# Fitting an antibody to the helices of interleukin-4

This site on interleukin-4 from Cercocebus atys poses a mixed chemical problem: lysines, arginines and glutamates lie among exposed hydrophobic side chains. A binder has to cover the oily surfaces while leaving nearby charges with either water or a partner.

Target sequence: HNCHIALREIIETLNSLTEQKTLCTKLTITDILAASKNTTEKETFCRAATVLRQFYSHHEKDTRCLGASAQQFHRHKQLIRFLKRLDRNLWGLAGLNSCPVKEASQSTLEDFLERLKTIMREKYSKCSS

Starting antibody Fv: VH: QVQLVQSGAEVKKPGSSVKVSCKASGYTFSDSIIHWVRQAPGQGLEWMGEIFPLISITDYNQRFKGRVTITADESTSTAYMELSSLRSEDTAVYYCARALSIDNDALDIWGQGTLVTVSS VL: DIVMTQTPLSLSVTPGQPASISCRSSQSLVYGSLGPFLHWYLQKPGQSPQLLIYEVSNRASGVPDRFSGSGSGTDFTLKISRVEAEDVGVYYCMQDKQSPPTFGQGTKLEIK

Computed backbone of the complex, before any changes:
């Protein structure tokens, strides 16, 4: 696989996600990536995917995120679309059958996404062809 | 079996209203978005609006200028579309359809359609 | 509104031969890294539309693998590798990138 292409798509998705500053993105999540020590690259990918999956599975129909207007509802649809795409891409890069969870901390979704974007940009700069 | 069953054909006079029902079965009604799409004779498909029954949030095609009202009754698993101030050009088959998921408006299940004829 | 333009509007195909239908949008159906938000339906004679392909290339449940979709940005294609009698009807593309969702004008497929 060409890691430049896959990581660039992930970074572009994260750029789009981090532009969305809503009440929903300020919700607290269980962040198994931030708590991790001595993590391999593939474990980083699978744990990030797991955080995202837990968020959208819990909040896809969460009335606190859906809002009261059509505009807010459509914004939430787009957020879920971005999170699902990111989950798929990260899980594909991980290539693992399971993703053991050991420790967790708490972050907001937006803080997690910003940290993930930083991590992915670093990995992109080190990607070898 | 997942299905959407619509009310029967109607003949209406100009200026009146029609309310078409769409009863869902085989899935959790409140979990999916219901869309309404119409098809005039010899024409293609035109989106009218949508409702997410869980929170009763609607969105409408502005071409109808407030003539369309979409509602849902969770207790009967039924969505409704009411079109007011009917005109002859509103003669069409009206469909309800279910979105594939909350974040994907591909329409995976369609009702059988309801012919509404508007004539004087 | 995003305008969806299909070509051809009508198509006659000998059984067993391939068919190809084009759909073009007046705006990109990509939003950031998402999309394209393009879906295909078949309306068989006397029936409601049925979903064939969602998000450009994903076949809906029960749709034979002779149906495939491709495309990017504003230019999309539905292909049928070997047309069968049951494939007759009107094919529509639809976008849901922005509200209101809009459909192409349809392509009627007939058996020659």
């Amino acid at each position: 696989h060409n890691c430049h292409i896959a990581l660039r798509e992930i970074i572009e998705t994260l750029n789009s996600l981090t532009e969305q500053k809503t009440l929903c993105t300020k919700l607290t999540i269980t962040d198994i990536l931030a708590a991790s020590k001595n993590t391999t690259e593939k474990e980083t990918f699978c744990r990030a995917a797991t955080v995202l999956r837990q968020f959208y599975s819990h909040h896809e129909k969460d009335t606190r995120c859906l809002g009261a207007s059509a505009q807010q509802f459509h914004r939430h649809k787009q957020l879920i679309r971005f999170l699902k795409r990111l989950d798929r891409n990260l899980w594909g890069l991980a290539g693992l059958n399971s993703c053991p969870v050991k420790e967790a901390s708490q972050s907001t979704l937006e803080d997690f996404l910003e940290r993930l974007k930083t991590i992915m940009r670093e990995k992109y700069s080190k990607c070898s062809s | 079996q997942v299905q959407l069953v619509q009310s029967g054909a109607e003949v209406k006079k100009p200026g009146s209203s029609v309310k078409v029902s769409c009863k869902a079965s085989g899935y959790t009604f409140s979990d999916s978005i219901i869309h309404w799409v119409r098809q005039a004779p010899g024409q293609g498909l035109e989106w009218m609006g949508e409702i997410f029954p869980l929170i009763s949030i609607t969105d409408y095609n502005q071409r109808f200028k407030g003539r369309v009202t979409i509602t849902a009754d969770e207790s009967t698993s039924t969505a409704y579309m009411e079109l007011s101030s009917l005109r002859s050009e509103d003669t069409a088959v009206y469909y309800c359809a279910r979105a594939l998921s909350i974040d994907n408006d591909a329409l995976d299940i369609w009702g059988q359609g309801t012919l509404v004829t508007v004539s004087s | 509104d995003i305008v969806m333009t299909q070509t051809p509007l009508s198509l006659s195909v000998t059984p067993g031969q391939p068919a190809s239908i084009s759909c073009r949008s007046s705006q990109s159906l990509v939003y950031g890294s998402l999309g394209p938000f393009l879906h295909w339906y078949l309306q068989k004679p006397g029936q409601s539309p049925q979903l064939l392909i969602y998000e450009v290339s994903n076949r809906a449940s029960g749709v034979p693998d002779r149906f495939s979709g491709s495309g990017s940005g504003t230019d999309f294609t539905l292909k049928i590798s070997r047309v069968e009698a049951e494939d007759v009807g009107v094919y529509y593309c639809m976008q849901d990138k922005q509200s209101p969702p809009t459909f192409g004008q349809g392509t009627k497929l007939e058996i020659k």

All structures and outcomes here are computed rather than measured, with each effect coming from a comparison of predicted interfaces.

Binder residues carry HC (heavy chain) or LC (light chain), and residues without a prefix belong to the target. Numbering runs sequentially along each chain, not by an antibody scheme. Each candidate is built on and compared with the reference, the best design so far.

## The surface around Phe73

Q: Does HC p.Ile33Asp/LC p.Phe37Tyr improve predicted binding?

A: No, it is neither better nor worse, and the starting design remains the reference. HC Asp33 keeps the isoleucine's contact with Phe73 and adds a salt bridge to Lys77. LC Tyr37 still lies against Arg81 and gains a hydrogen bond to Gln78. The cost of taking polar groups out of water may cancel these gains.

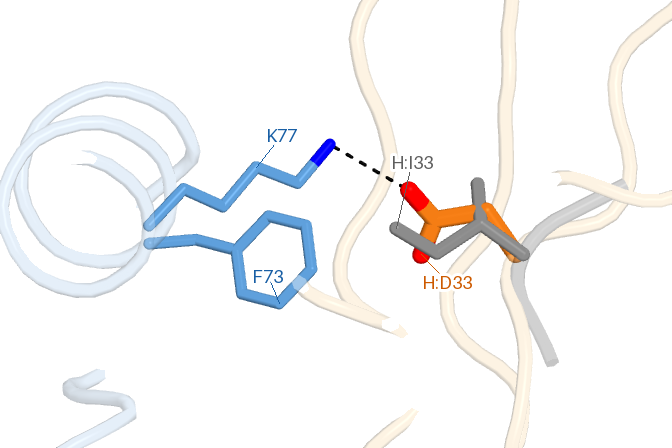
HC p.Ile33Asp with Phe73 and Lys77, showing the old side chain in gray, the new one in orange and target residues in blue. Throughout, dashed lines are the polar contacts of just the one model drawn; the text counts only contacts that most of the models share.

Q: Does HC p.Phe52Tyr/HC p.Ile57Ser weaken or strengthen the modelled association?

A: It weakens it, so neither edit is kept. HC Tyr52 meets Leu66 and Phe73 as the phenylalanine does. HC Ile57 covers Ala68, Ser69 and Phe73, whereas serine only grazes Ala70 and Phe73. Lost hydrophobic cover is a plausible cause, though the tyrosine's hydroxyl may also contribute.

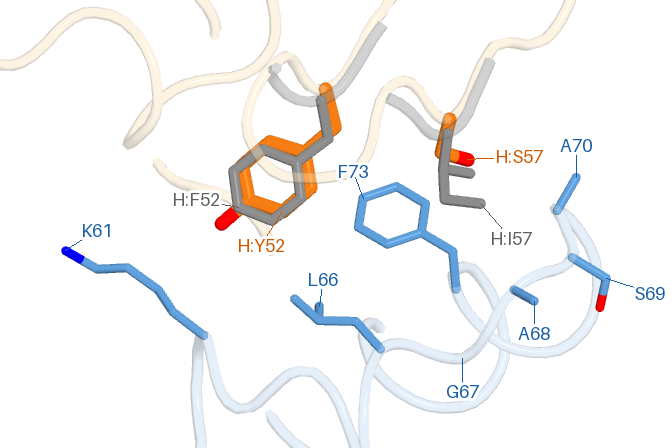
HC p.Phe52Tyr/HC p.Ile57Ser with Leu66, Ala68, Ser69, Ala70 and Phe73.

Q: If I introduce HC p.Phe52Arg/HC p.Ile57Val/HC p.Asp105Trp, does predicted binding go down?

A: Yes, it drops steeply, and the reference stands. In the reference, HC Phe52 and HC Ile57 both touch Phe73, and HC Asp105 pairs with Lys77. The candidate cannot be placed reliably, so its contacts are unknown. Adding a positive charge and removing a negative one probably suits this basic surface poorly.

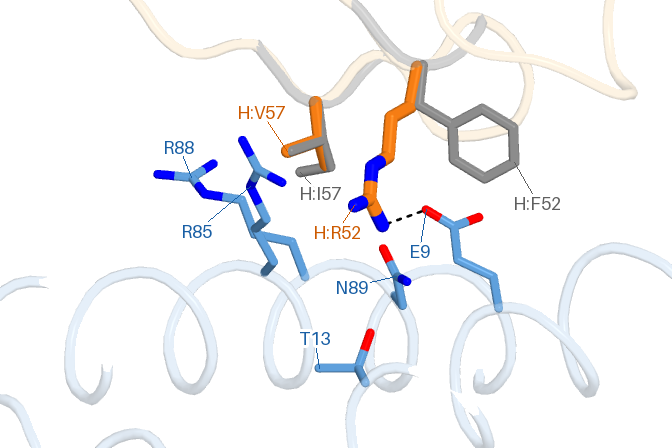
HC p.Phe52Arg/HC p.Ile57Val, with the old binder laid onto the new pose, alongside Glu9, Thr13, Arg85, Arg88 and Asn89.

Q: Claim: HC p.Ile102Phe/LC p.Tyr31Leu/LC p.Leu34Ile and the reference are predicted to bind about equally. True or false?

A: False; the candidate is predicted to bind far better and becomes the reference. HC Ile102, in CDR-H3, touches Glu60 and Phe73, while phenylalanine also reaches Leu66, His76, Lys77 and Ile80. LC Leu31 retains contact with Gln78 and Phe82, and LC Ile34 with Arg81, Phe82 and Arg85. A ring filling a largely hydrophobic hollow is the likeliest explanation, but no edit is tested alone.

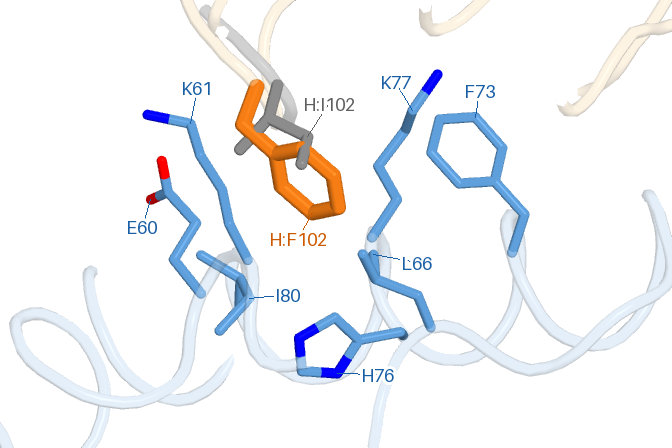
HC p.Ile102Phe with Glu60, Leu66, Phe73, His76, Lys77 and Ile80.

Q: After HC p.Phe52Val/HC p.Phe102His/LC p.Asp96Trp, how well is the binder expected to bind?

A: Probably far less well, so the edits are dropped. They replace both phenyl rings lying against Leu66 and Phe73 and remove the LC Asp96 salt bridge to Arg81. No dependable arrangement of the complex emerges to show which loss matters most.

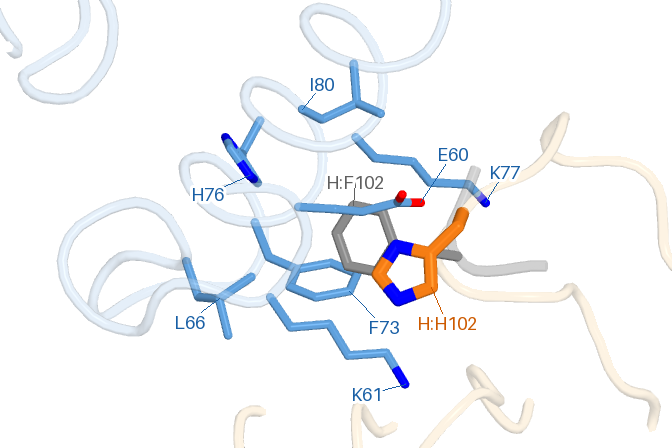
HC p.Phe102His with Glu60, Leu66, Phe73, His76, Lys77 and Ile80.

## The rim and the light-chain loops

Q: True or false: with HC p.Ser32Tyr/HC p.Ile55Val/LC p.Ser33Gly, predicted binding falls short of the reference.

A: False; it is slightly better, and this candidate becomes the reference. HC position 32 has no stable target contact either way, and HC Val55 keeps the contact with Leu66. LC Gly33 gives up the serine's hydrogen bonds to Thr13 and only brushes Glu12 and Thr13, but the backbone of LC Gly32 now bonds to Thr13. Added flexibility may let the loop settle against the helix.

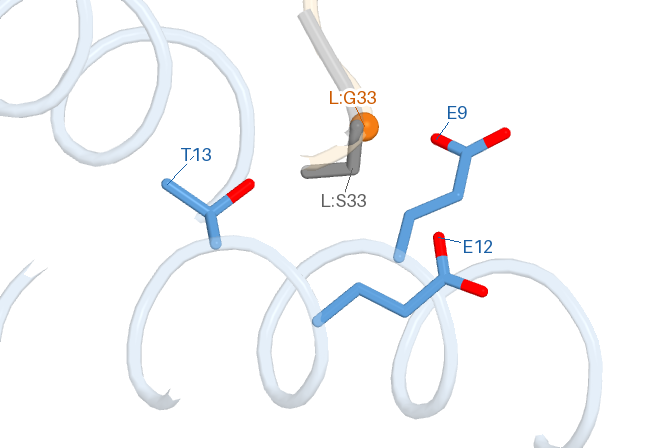
LC p.Ser33Gly with Glu9, Glu12 and Thr13.

Q: Does HC p.Asn104Thr/LC p.Pro36Leu represent an improvement in computed binding?

A: Yes, an improvement, and both edits enter the reference. HC Thr104 rests against Arg81, which the asparagine hardly reaches. LC Pro36 has no lasting contact, whereas leucine touches Arg85 and makes a backbone hydrogen bond to Arg81. LC Glu55 also gains a salt bridge to Arg81. That arginine loses some other contacts but may be better accommodated overall.

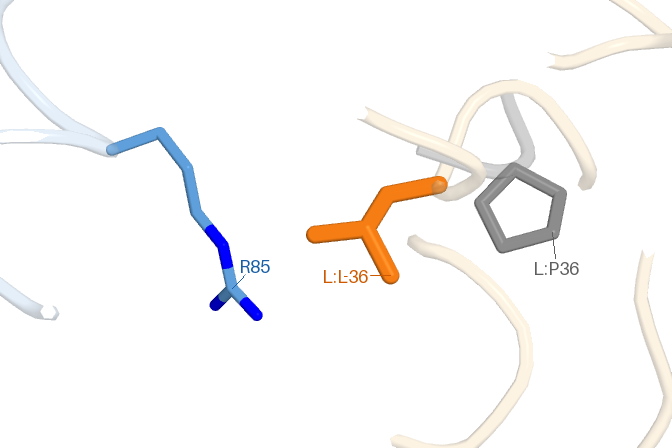
LC p.Pro36Leu with Arg85.

Q: Does HC p.Val55Thr/LC p.Pro101Tyr weaken or strengthen the predicted association?

A: It does neither, and the reference is unchanged. The more polar HC Thr55 loosens the valine's contact with Leu66. LC Tyr101 hydrogen-bonds to Lys77, where the proline has no consistent partner. A small loss and a small gain may offset each other.

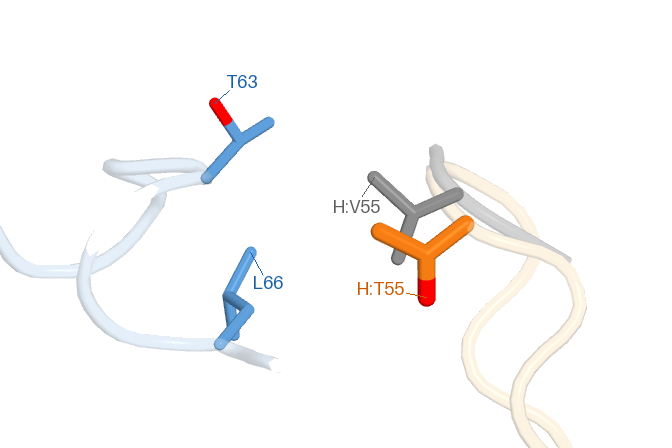
HC p.Val55Thr with Thr63 and Leu66.

## The stretch from Glu60 to Lys77

Q: If I introduce HC p.Phe52Met/HC p.Phe102Glu/LC p.Gly32Thr, does modelled binding go down?

A: Yes, it drops sharply, and the candidate is set aside. The antibody sits differently: both edited HC positions leave Leu66 and Phe73, the methionine for Gln78, Arg81 and Phe82, and the glutamate for His74, Lys77, Gln78 and Arg81. LC Thr32 loses the glycine's bonds to Thr13. The replaced residues may together anchor the reference's orientation.

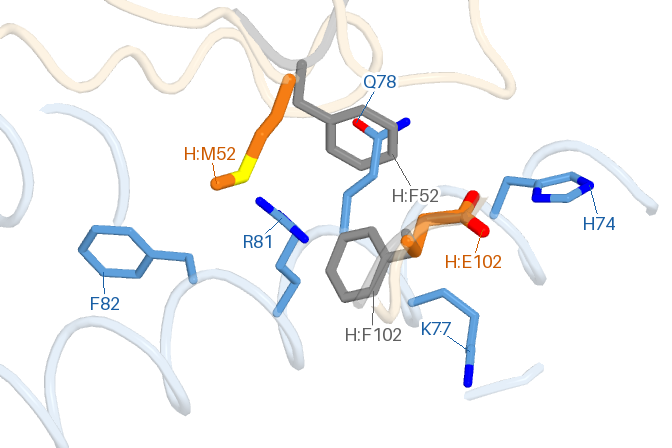
HC p.Phe102Glu/HC p.Phe52Met, with the old binder laid onto the new pose, alongside His74, Lys77, Gln78, Arg81 and Phe82.

Q: Claim: HC p.Phe52Glu/LC p.Phe37Gln/LC p.His39Trp roughly matches the reference in predicted binding. True or false?

A: False; it fares far worse and is discarded. HC Glu52 keeps Phe73 but loses the ring's contacts with Lys61 and Leu66. LC Gln37 still meets Arg81, while LC Trp39 loses the histidine's faint contact with it. A carboxylate beside the oily Phe73 is probably costly.

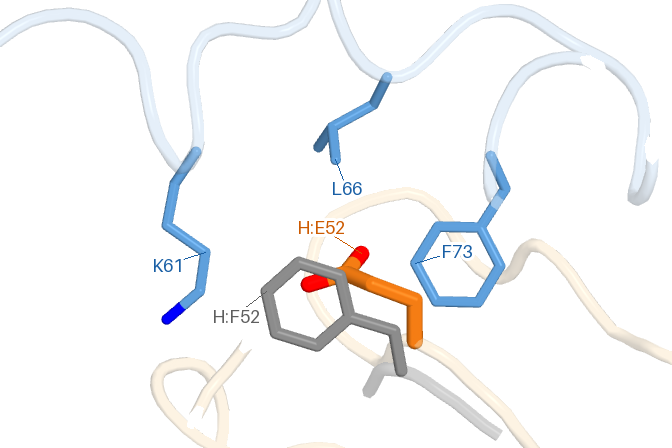
HC p.Phe52Glu with Lys61, Leu66 and Phe73.

Q: After HC p.Thr58Met/HC p.Phe102Asp, how well is the binder expected to bind?

A: Probably much less well, so the reference stays. HC position 58 only skims Ala70 with either side chain. HC Asp102 gains a salt bridge to Lys61, but sits near the like-charged Glu60 and abandons Leu66, Phe73, His76, Lys77 and Ile80. The vacated hollow and the repulsion likely outweigh the new ion pair.

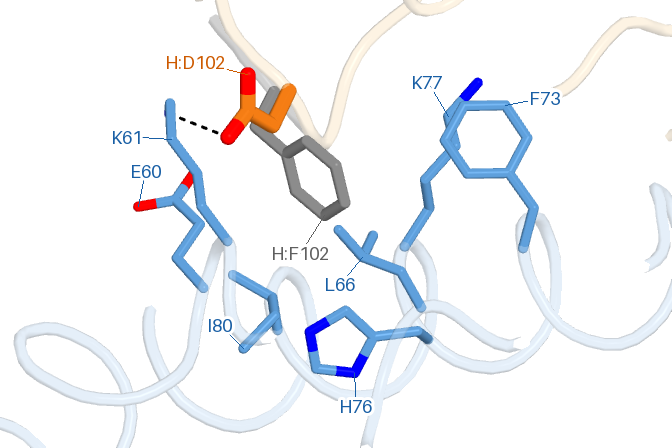
HC p.Phe102Asp with Glu60, Lys61, Leu66, Phe73 and Ile80.

Q: True or false: with HC p.Glu50Ile/LC p.Gly33His, predicted binding falls short of the reference.

A: True, it is weaker, and neither edit is kept. HC Glu50 pairs with Lys77 and hydrogen-bonds to His74, whereas isoleucine merely brushes Phe73. LC His33 leans on Glu12 more than glycine does, but LC Gly32 loses its bond to the Thr13 backbone. Either polar loss could account for the decline.

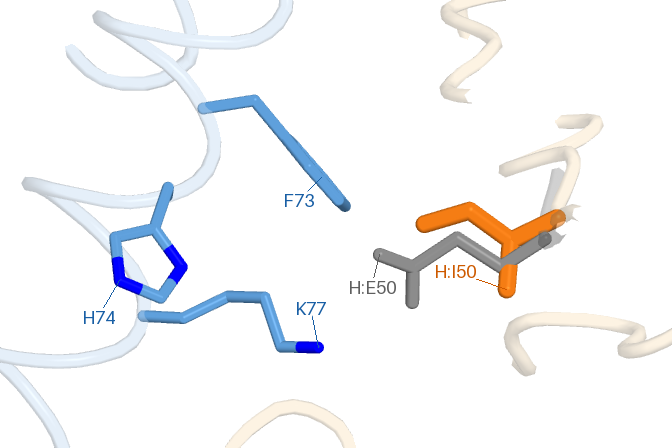
HC p.Glu50Ile with Phe73, His74 and Lys77.

## The helices bearing Thr13 and Ile80

Q: Does HC p.Phe52Glu/LC p.Gly32Arg/LC p.Asp96Glu improve computed binding?

A: No, it is a large regression, and the reference holds. HC Glu52 stays on Phe73 and pairs with Lys61 but leaves Leu66. LC Arg32 trades the glycine's bonds to Thr13 for contact with Ser16 and a salt bridge to Glu19. LC Glu96 preserves the pairing with Arg81. The extra salt bridges apparently cannot replace the lost packing and backbone bonds.

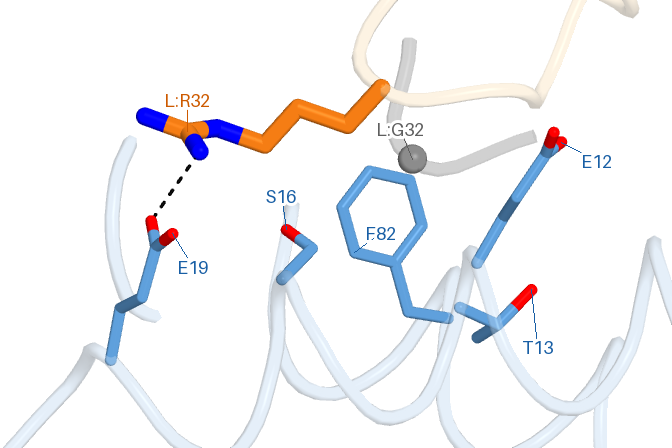
LC p.Gly32Arg with Glu12, Thr13, Ser16, Glu19 and Phe82.

Q: Does HC p.Phe102Tyr/LC p.Gly32Phe/LC p.Phe37Tyr weaken or strengthen the modelled association?

A: It weakens it greatly, so the edits are dropped. HC Tyr102 has the same neighbours as the phenylalanine. LC Phe32 exchanges the Thr13 bonds for contacts with Ser16 and Phe82, and LC Tyr37 adds Gln78 while keeping Arg81. Elsewhere, HC Glu50 and HC Asp59 lose their bonds to His74. Since LC Tyr37 also appears in a neutral candidate, suspicion falls more on the other edits.

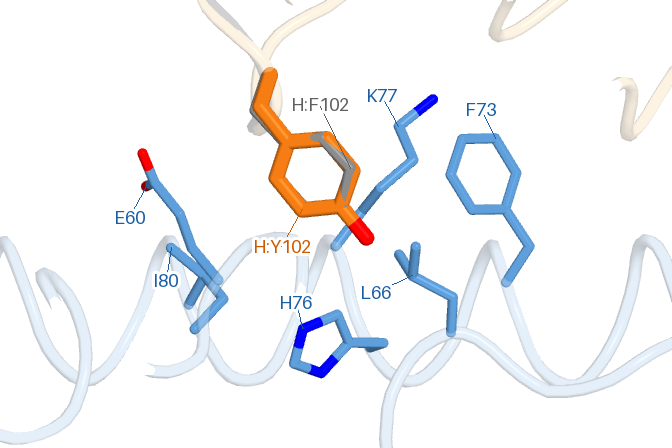
HC p.Phe102Tyr with Glu60, Leu66, Phe73, His76, Lys77 and Ile80.

Q: If I introduce HC p.Ile33Trp/HC p.Asp103Lys, does predicted binding go down?

A: Yes, it falls a long way, and the reference remains. HC Ile33 fits against Phe73 and Lys77, while HC Asp103 touches Ile80 and Arg81 and pairs with Lys84. The candidate's placement is too uncertain to interpret. Tryptophan may crowd the interface, and lysine may be repelled by Arg81 and Lys84.

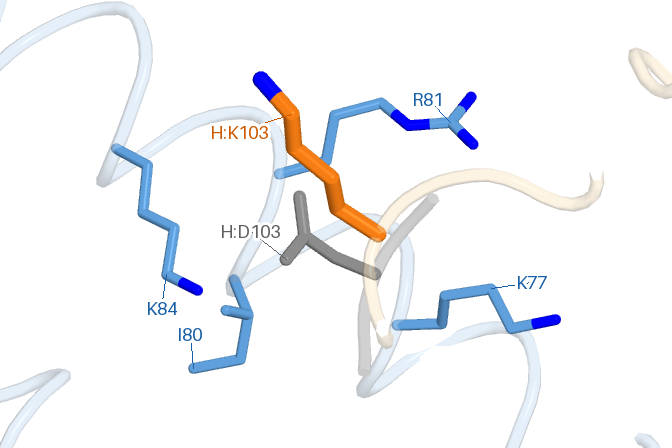
HC p.Asp103Lys with Lys77, Ile80, Arg81 and Lys84.

Q: Claim: HC p.Ile57Val/HC p.Phe102Tyr/LC p.Leu31Val and the reference are predicted to bind about equally. True or false?

A: False; the candidate is predicted to bind worse and is not kept. HC Val57 keeps Phe73 but swaps Leu66 for Ala68. HC Tyr102 retains the ring's contacts, and LC Val31 stays on Phe82. The contacts do not clearly explain the decline, though shorter side chains or a poorly accommodated hydroxyl might.

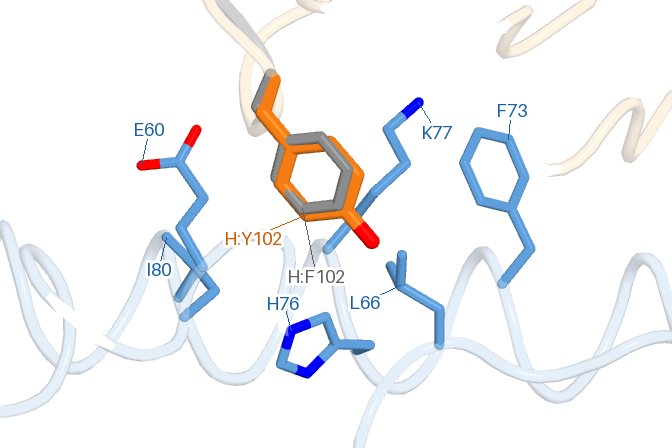
HC p.Phe102Tyr among Glu60, Leu66, Phe73, His76, Lys77 and Ile80.

## The whole interface

The best design carries HC p.Ser32Tyr/HC p.Ile55Val/HC p.Ile102Phe/HC p.Asn104Thr and LC p.Tyr31Leu/LC p.Ser33Gly/LC p.Leu34Ile/LC p.Pro36Leu. It is predicted to bind far better than the starting design, with a confidently modelled interface.

Final sequence: VH: QVQLVQSGAEVKKPGSSVKVSCKASGYTFSDYIIHWVRQAPGQGLEWMGEIFPLVSITDYNQRFKGRVTITADESTSTAYMELSSLRSEDTAVYYCARALSFDTDALDIWGQGTLVTVSS VL: DIVMTQTPLSLSVTPGQPASISCRSSQSLVLGGIGLFLHWYLQKPGQSPQLLIYEVSNRASGVPDRFSGSGSGTDFTLKISRVEAEDVGVYYCMQDKQSPPTFGQGTKLEIK

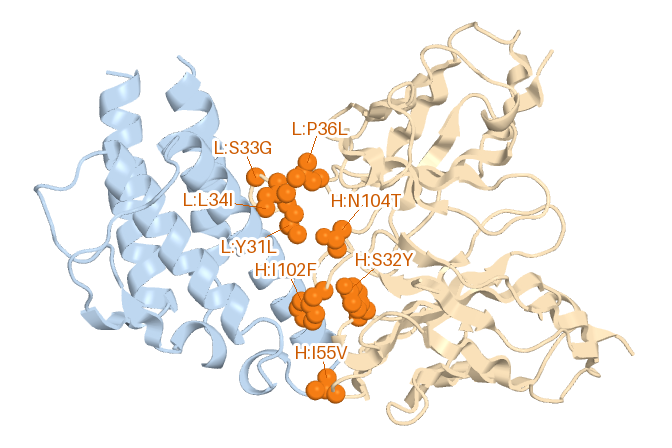
The final complex, with the target in pale blue, the binder in pale orange and side chains that differ from the start as orange spheres.

Every candidate combines edits, so lessons about single positions are inferences. The predictions favor a hydrophobic centre, with HC Phe52 and HC Phe102 over Leu66 and Phe73, flanked by aliphatic side chains such as HC Ile57.

Around that centre they favor acids facing the target's bases: HC Glu50 and HC Asp105 at Lys77, HC Asp103 at Lys84, and LC Glu55 and LC Asp96 at Arg81. They also favor HC Thr104 against Arg81, glycines at LC positions 32 and 33 beside Thr13, and aliphatic residues at LC positions 31, 34 and 36 along Phe82 and Arg85.

The predictions argue against charged or more polar replacements for the two central phenylalanines, a side chain at LC position 32, and the removal or reversal of paired acids. In these models, an added salt bridge or hydrogen bond does not make up for giving up the central packing.